The target is a glycosyltransferase family 2 protein from Enterobacteriaceae, possibly a single domain of it.

Target sequence: MKEDVYLSIIIPVYNVIDHLDKCVDSITLQNNELVEAIFVNDGSTDGSDLYLESRCSGKDNIKVINK

Starting antibody Fv, numbered sequentially along each chain: VH: QVQLVQSGAEVKKPGASVKVSCKASGYTFTNQFMHWVRQAPGQGLEWMGTIVTGSGYLNYAQKFQGRVSMTRDTSTSTVYMELSSLRYEDTAVYYCARIDIVYNPESKKLTFGSEAYWGQGTLVTVSS VL: QSVLTQPASVSGSPGQSITISCTGTSSDVGYYGYVSWYQQHPGKAPKLMIYEVSKRPSGVSSRFSGSKSGNTASLTISGLQAEDEADYYCFSLGANSTLVFGGGTKLTVL

Backbone model:
């Protein structure tokens, strides 16, 4: 969205659904438009992929890449 | 008024491919869980795969892996399902459906939400 | 292989209550323990009747209710009416982010 993102945080994800809620909450509660989070899902089979699509859909500062 | 309108019925020969379209209206198209589900005559519902329209996330049912391709065109609010190497047993009604997958924060589990929208179905007949 | 097993058919008389079962293969009825129920009349697309085991979407009659116990979910239809004659499918998320329908149950109203 914004062209002047200052920091990109890259978050690798593999079968960590039990921990994603806290991680996503910490990012969404910050509401910092200069910081983006990029989740990189490496073929999860435990629903981490669906969780990320569900929670992060429509958020400007969060992107999800599914490998 | 959410609507999913699918392309018309098709007749194909074995070995051919078919591409069914599903045009969404009445809602913002992006970031939707769109599913393809088929139903052979007299049979039950069978999930084929899921695409998330914003991200392009794809998950295909194992049975169709290698023969199915799902794509979307956000400029026309349309999702597509293409099934190749058609066999007689692929004769079915093919549905697109928007069914959101949501995280329930109380149970900490994934589930389906309260809304489901289905296209009218597209009959694909595989016949020589 | 099917994860959700339903009886092939059930029947009831107008005004009675009937229950359709949906049994999983593990200690719970679905991978995450949640089930939805769809109604399908001949030639029509499925209609969502119950989500999250027991919740009704807006516009669905209170005659439809859902529950689960152990690895079995149940759809109960009270005050059975002729228009309830249809196929009913339970539906859940499966392992590996798959979607799973039960085999379907034909309800006949006699």
């Amino acid at each position: 969205m914004k062209e002047d993102v200052y920091l990109s945080i890259i978050i690798p994800v593999y079968n960590v659904i039990d921990h994603l809620d806290k991680c996503v909450d910490s990012i969404t509660l910050q509401n910092n438009e200069l910081v983006e989070a990029i989740f990189v899902n490496d073929g999860s089979t435990d629903g981490s992929d669906l969780y990320l699509e569900s929670r992060c859909s429509g958020k400007d500062n969060i992107k999800v890449i599914n490998k | 008024q959410v609507q999913l309108v699918q392309s018309g019925a098709e007749v194909k020969k074995p070995g051919a491919s078919v591409k069914v379209s599903c045009k969404a209206s009445g809602y913002t198209f992006t970031n939707q869980f769109m599913h393809w589900v088929r139903q052979a005559p007299g049979q039950g519902l069978e999930w084929m795969g899921t695409i998330v329209t914003g991200s392009g996330y794809l998950n295909y049912a194992q049975k169709f892996q290698g023969r199915v391709s799902m794509t979307r065109d956000t400029s026309t609010s349309t999702v597509y399902m293409e099934l190749s190497s058609l066999r007689y047993e692929d004769t079915a009604v093919y549905y697109c459906a928007r069914i959101d997958i949501v995280y329930n924060p109380e149970s900490k589990k994934l589930t389906f939400g309260s809304e489901a929208y289905w296209g009218q179905g597209t009959l694909v007949t595989v016949s020589s | 292989q099917s994860v959700l097993t339903q009886p092939a058919s059930v029947s009831g008389s107008p005004g009675q209550s009937i229950t359709i079962s949906c049994t999983g293969t593990s200690s719970d009825v679905g991978y995450y323990g949640y089930v939805s129920w769809y109604q399908q009349h001949p030639g029509k697309a499925p209609k969502l009747m119950i989500y999250e085991v027991s919740k009704r979407p807006s516009g669905v009659s209170s005659r439809f209710s859902g529950s689960k116990s152990g690895n079995t979910a149940s759809l109960t239809i009270s005050g059975l009416q002729a228009e309830d004659e249809a196929d009913y499918y339970c539906f859940s998320l499966g392992a590996n982010s798959t979607l799973v329908f039960g085999g379907g149950t034909k309800l006949t109203v006699l």

All structures and outcomes here are computational predictions, and none comes from an assay.

Given Y to I at VH position 57, the model expects greatly diminished binding. In the template, this CDR-H2 tyrosine hydrogen-bonds to target D49 and lies against D49, L50 and E53. The variant cannot be placed reliably, perhaps because isoleucine offers neither the ring nor the hydroxyl.

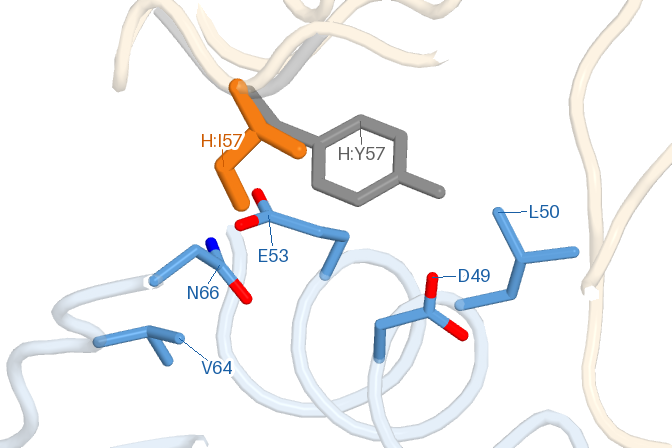
Y to I at VH position 57, overlaid on the template's pose near target D49, L50 and E53, with the old side chain gray, the new one orange and target residues blue. These views use one predicted model apiece and draw its polar contacts as dashes; the text goes by what most predictions agree on, which may be fewer bonds.

F to R at VH position 33 sends predicted binding far below the template's. The CDR-H1 phenylalanine rests on target E53 and S54. Arginine might in principle pair with E53, but no dependable pose emerges, suggesting that a nonpolar ring serves better here than a complementary charge.

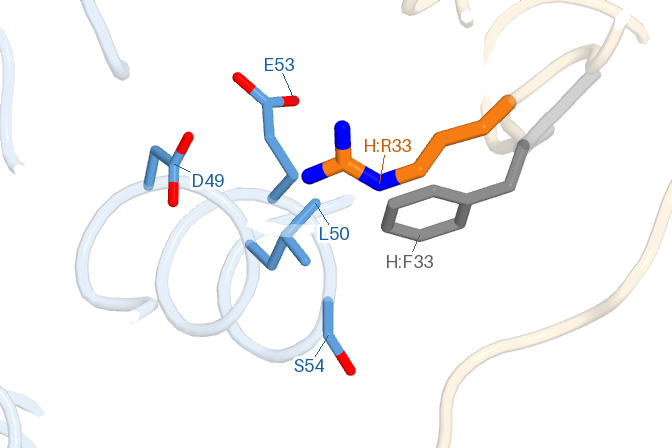
F to R at VH position 33, overlaid on the template's pose near target E53 and S54.

Once I to V at VH position 101 and S to F at VL position 97 are made, the modelled interaction is severely undermined. Both original residues touch target L50. VH I101 also makes a backbone hydrogen bond to target S54, and VL S97 hydrogen-bonds to target D49. Valine is shorter and phenylalanine cannot donate that bond, but with the pose uncertain, either edit could be responsible.

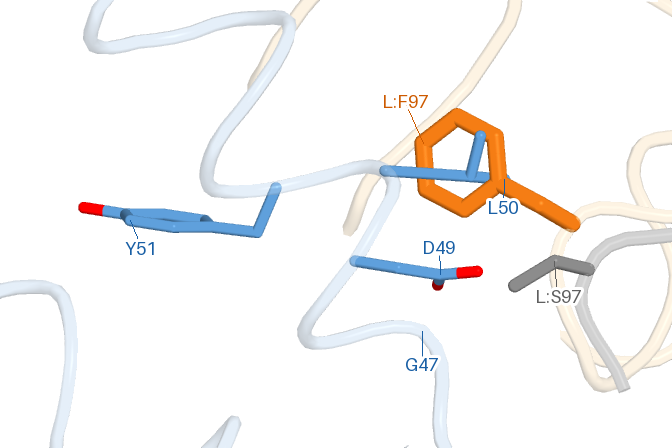
S to F at VL position 97, overlaid on the template's pose near target D49 and L50.

For the variant with N to D at VH position 31 and Y to E at VL position 32, predicted binding strength shrinks. In the template, VH N31 hydrogen-bonds to target S57, and VL Y32 to the backbone of target D46. The new contacts cannot be read with confidence, though adding negative charge opposite an acidic surface is a plausible liability.

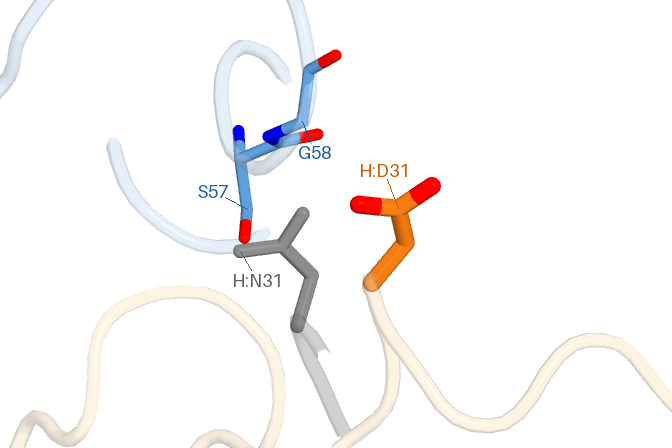
N to D at VH position 31, with target S57 and G58.

Carrying F to Y at VH position 33, the binder is predicted to interact far more weakly than the template. The ring that meets target E53 and S54 gains only a hydroxyl, yet the model no longer settles on a pose. The site may tolerate a polar tip poorly.

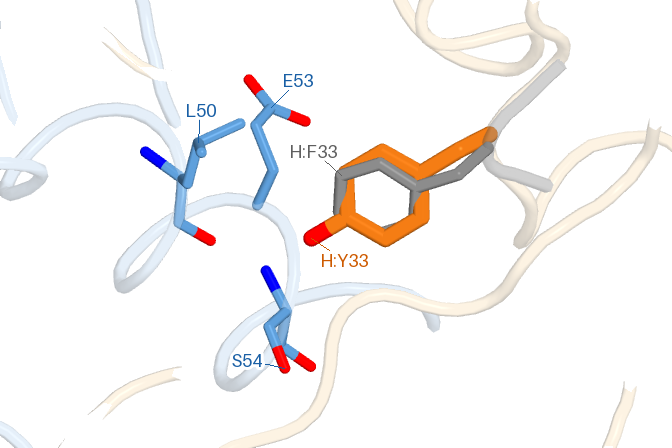
F to Y at VH position 33, overlaid on the template's pose near target L50, E53 and S54.

Given F to N at VH position 33 and S to A at VL position 97, expected binding is sharply diminished. The edits remove the ring against target E53 and S54 and the hydroxyl that bonds to target D49. The resulting pose is unreliable, and either loss could account for it.

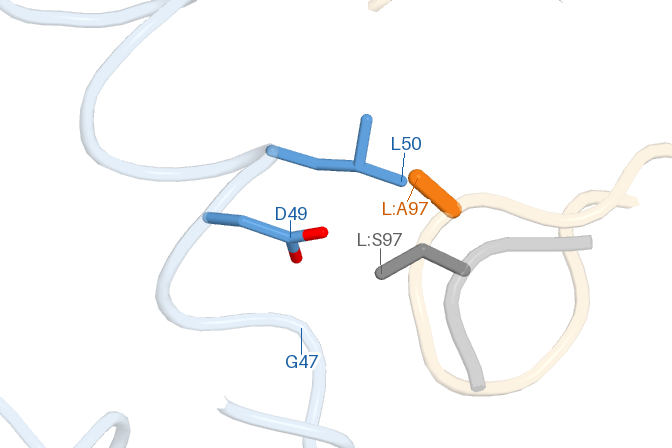
S to A at VL position 97, overlaid on the template's pose near target D49 and L50.

Y to H at VH position 103 leaves predicted binding about level with the template. This CDR-H3 tyrosine leans on target D21 and Y51; histidine keeps the Y51 contact and hydrogen-bonds to D21. Meanwhile, VH N31 loses its backbone hydrogen bond to target S57, and VH L110 its contact with target L50. Gains and losses may cancel, and the template stays unchanged.

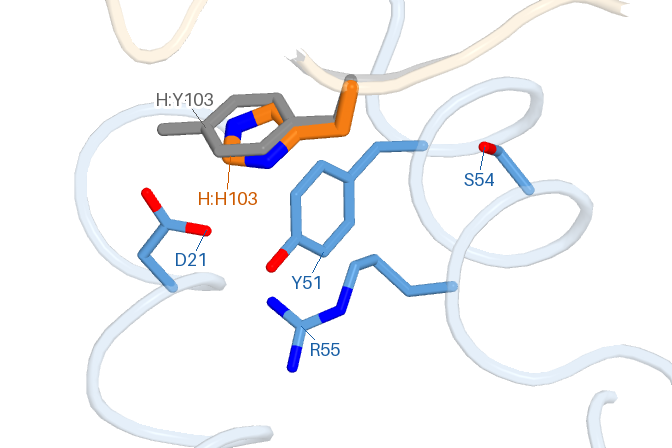
Y to H at VH position 103, with target D21 and Y51.

Once Y to I at VH position 103 and Y to F at VL position 32 are made, the modelled interaction is strengthened. VH I103 keeps target Y51 and trades D21 for R55. VL F32 gives up the hydrogen bond to target D46 and settles against target I17, while VL Y31 now meets D46. The backbone hydrogen bond from VH N31 to target S57 is lost. Better nonpolar contact may explain the gain, though neither edit is isolated. Both enter the template.

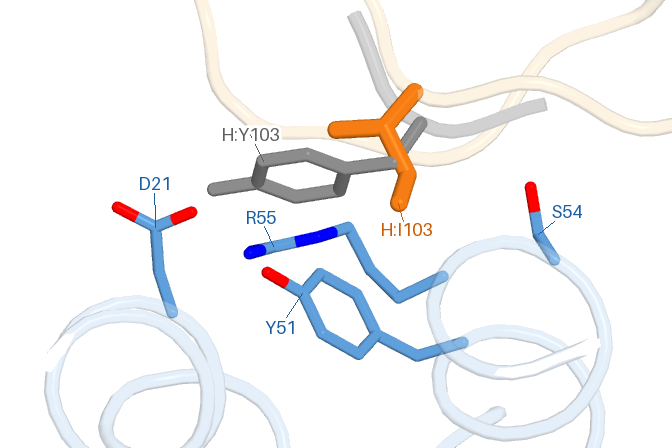
Y to I at VH position 103, with target D21, Y51 and R55.

For the variant with N to R at VH position 31 and L to F at VH position 110, predicted binding strength shrinks drastically. VH N31 hydrogen-bonds to target S57, and VH L110 fits among target I17, G47, L50 and Y51. Both replacements are bulkier and may crowd their sites, but no trustworthy pose is available to show it.

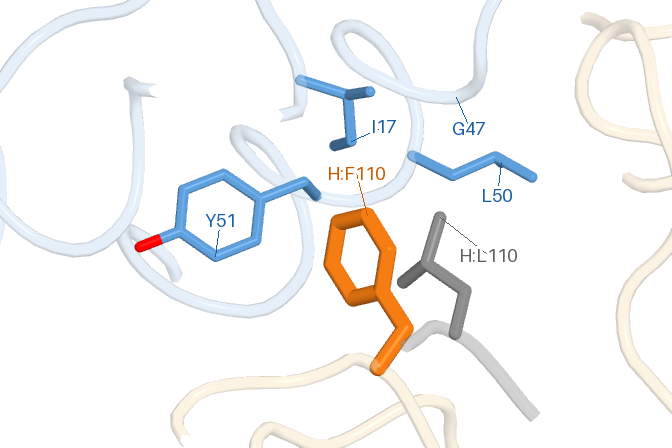
L to F at VH position 110, with target I17, G47, L50 and Y51.

Carrying Y to R at VH position 57 and A to R at VL position 95, the binder forms a much weaker modelled interaction than the template. VH R57 replaces the tyrosine's hydrogen bond to target D49 with a salt bridge, keeps E53 and hydrogen-bonds to N66, but no longer covers L50. VH L110 also loses target I17. VL position 95 only grazes target T45 with either residue. The new polar bonds apparently cannot offset the lost nonpolar contact, although the extra VL charge may also matter.

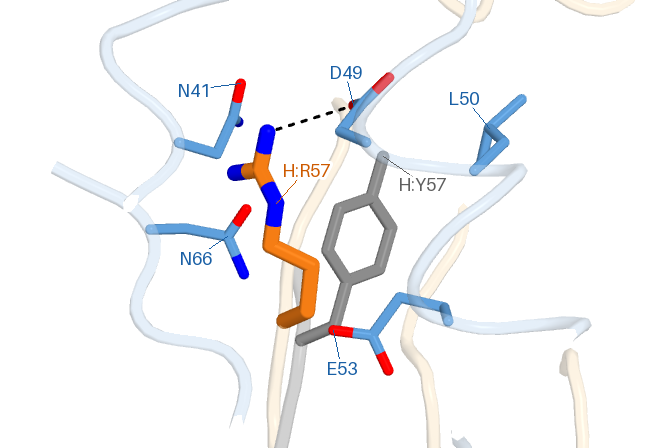
Y to R at VH position 57, with target D49, L50, E53 and N66.

Given F to W at VH position 33 and V to L at VH position 52, the model expects improved binding. VH W33 retains target E53 and S54 and extends to L50. VH V52 only brushes target E53 and S57, whereas leucine sits firmly against E53. VH N31 is less snug against target S57. The larger, mostly nonpolar side chains seem to fill space along the target helix, and the pair joins the template with the credit undivided.

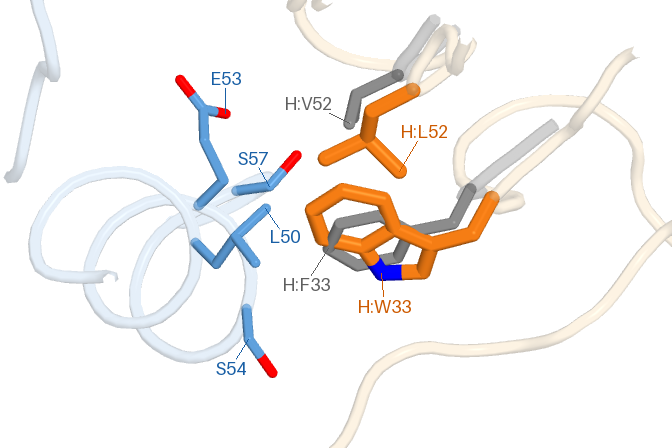
F to W at VH position 33 and V to L at VH position 52, with target L50, E53, S54 and S57.

L to H at VH position 52 with L to F at VH position 110 takes predicted binding far below the template's. Rigid rings replace the leucines facing target E53 and the patch of target I17, G47, L50 and Y51, and the pose becomes uncertain. VH F110 has now appeared in two heavy losses, which casts suspicion on it, though it is never tested alone.

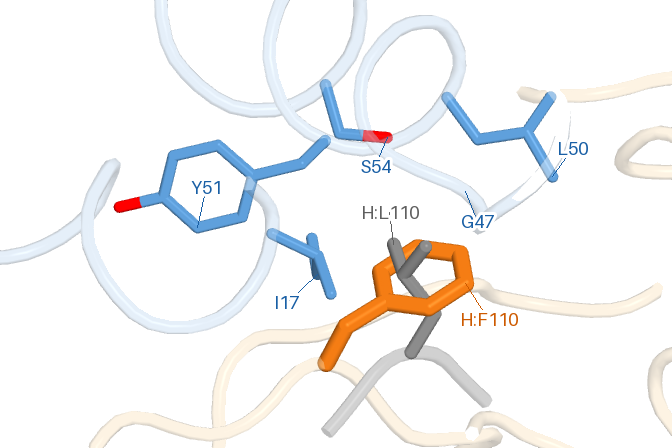
L to F at VH position 110, with target I17, G47, L50, Y51 and S54.

Once L to P at VH position 110 is made, the modelled interaction is strengthened. Proline lets go of target G47 but holds I17, L50 and Y51. Its neighbours gain: VH I103 reaches target S54, and VH K109 lies against target I17 and forms a salt bridge with D18. The compact, rigid ring may shape CDR-H3 so that it seats more closely. The template takes this edit.

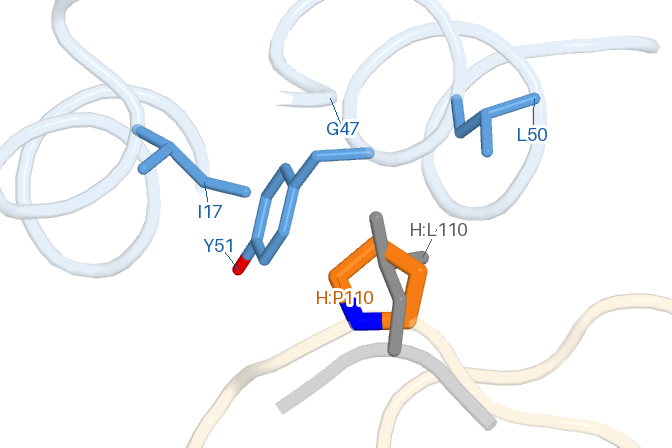
L to P at VH position 110, with target I17, G47, L50 and Y51.

For the variant with W to N at VH position 33 and S to E at VL position 97, predicted binding strength falls steeply. The first edit strips the ring from target L50, E53 and S54. The second puts a carboxylate where serine bonds to target D49, inviting repulsion. The model finds no convincing pose, and both edits are plausible causes.

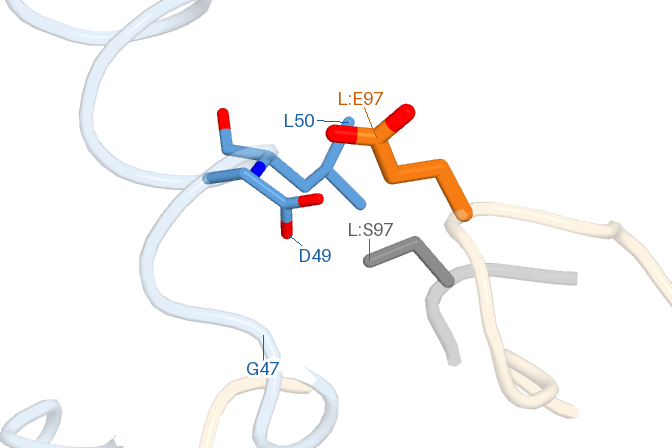
S to E at VL position 97, with target D49 and L50.

Carrying A to N at VL position 95 and S to R at VL position 97, the binder is expected to interact far more weakly than the template. VL N95 loses alanine's faint contact with target T45. VL R97 reaches T45 and forms a salt bridge with target D49, but abandons the serine's contact with L50. As at VH position 57, pairing with D49 seems a poor trade for touching L50, although the edits are not separated.

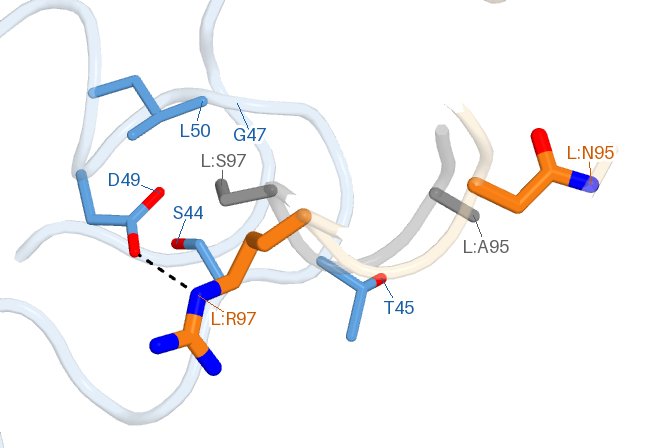
S to R at VL position 97 and A to N at VL position 95, with target T45, D49 and L50.

Given Y to N at VL position 31, the model expects greatly diminished binding. The CDR-L1 tyrosine rests against target D46, while asparagine makes no lasting contact. VH K109 and VL F32 both lose target I17 as well, so the ring probably supports this whole edge of the interface.

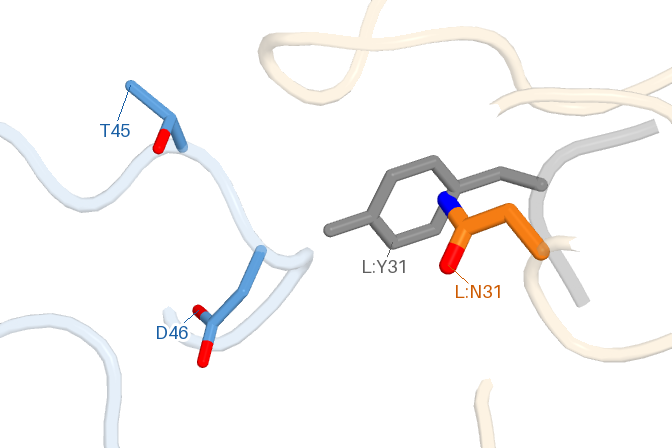
Y to N at VL position 31, with target T45 and D46.

L to N at VH position 52 with K to F at VH position 109 brings predicted binding below the template's. VH N52 loses the leucine's contact with target E53 and only skims S57. VH F109 still meets target I17 but cannot keep the salt bridge with D18. Either loss could explain the decline.

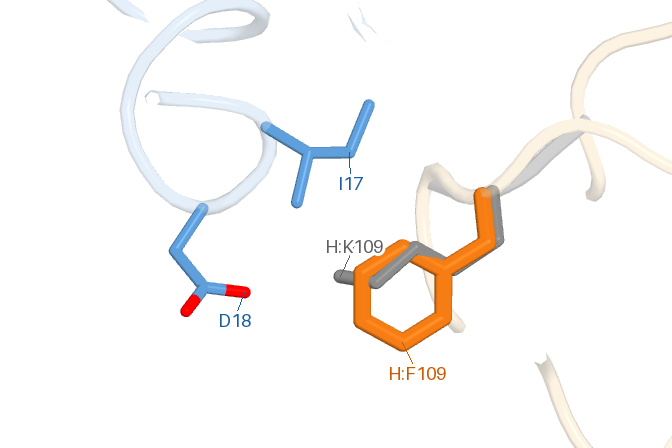
K to F at VH position 109, with target I17 and D18.

Once L to M at VH position 52 and P to S at VH position 110 are made, the modelled interaction is badly undermined. A more flexible chain replaces the leucine against target E53, and a small polar residue replaces the proline against target I17, L50 and Y51. Lost rigidity and nonpolar surface may be the cause, but the pose is too uncertain to tell.

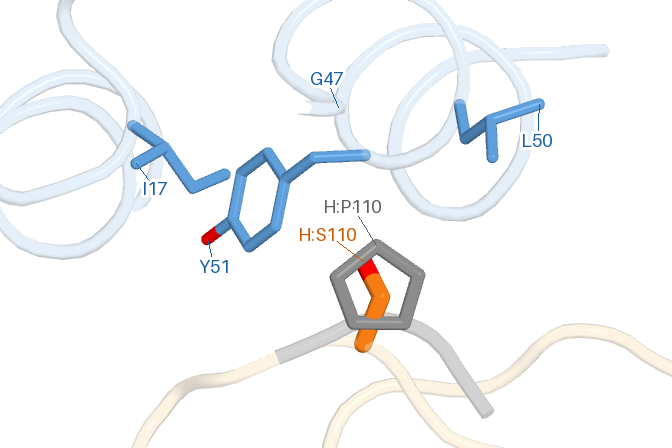
P to S at VH position 110, with target I17, L50 and Y51.

The best design is the template after round 13, with VH W33, L52, I103 and P110 and VL F32. It has a confidently modelled interface and is predicted to bind far better than the starting design.

Final sequence: VH: QVQLVQSGAEVKKPGASVKVSCKASGYTFTNQWMHWVRQAPGQGLEWMGTILTGSGYLNYAQKFQGRVSMTRDTSTSTVYMELSSLRYEDTAVYYCARIDIVINPESKKPTFGSEAYWGQGTLVTVSS VL: QSVLTQPASVSGSPGQSITISCTGTSSDVGYFGYVSWYQQHPGKAPKLMIYEVSKRPSGVSSRFSGSKSGNTASLTISGLQAEDEADYYCFSLGANSTLVFGGGTKLTVL

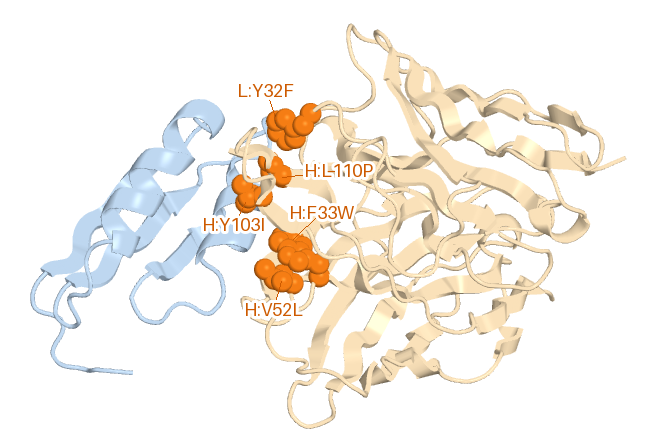
The final complex, with the target in pale blue, the binder in pale orange and side chains that differ from the start as orange spheres.

The predictions favor a binder that covers the target helix from D49 to R55, together with nearby I17, using close-fitting, largely nonpolar side chains. Target L50 is the hub, touched by VH W33, Y57, I101 and P110 and by VL L93 and S97. VH position 33 suits tryptophan or phenylalanine, VH 52 suits leucine, and VH 110 does best with proline. VH 103 is more tolerant, accepting tyrosine, histidine or isoleucine against target Y51. On the VL side, aromatic rings at positions 31 and 32 meet target D46 and I17, respectively.

The polar contacts to preserve are VH Y57 and VL S97 with target D49, VH K109 with target D18, and VH N31 with target S57. VH S55 also bonds to target E53 but is untested.

The clearest edits to avoid, each predicted to be very costly alone, are arginine or tyrosine at VH 33, isoleucine at VH 57 and asparagine at VL 31. Evidence from paired edits also argues against replacing VL S97, placing phenylalanine or serine at VH 110, and adding acidic residues opposite this acidic surface. Positive charge is no general remedy: both variants that gain an arginine salt bridge to target D49 give up contact with L50, and both are predicted to bind far more weakly.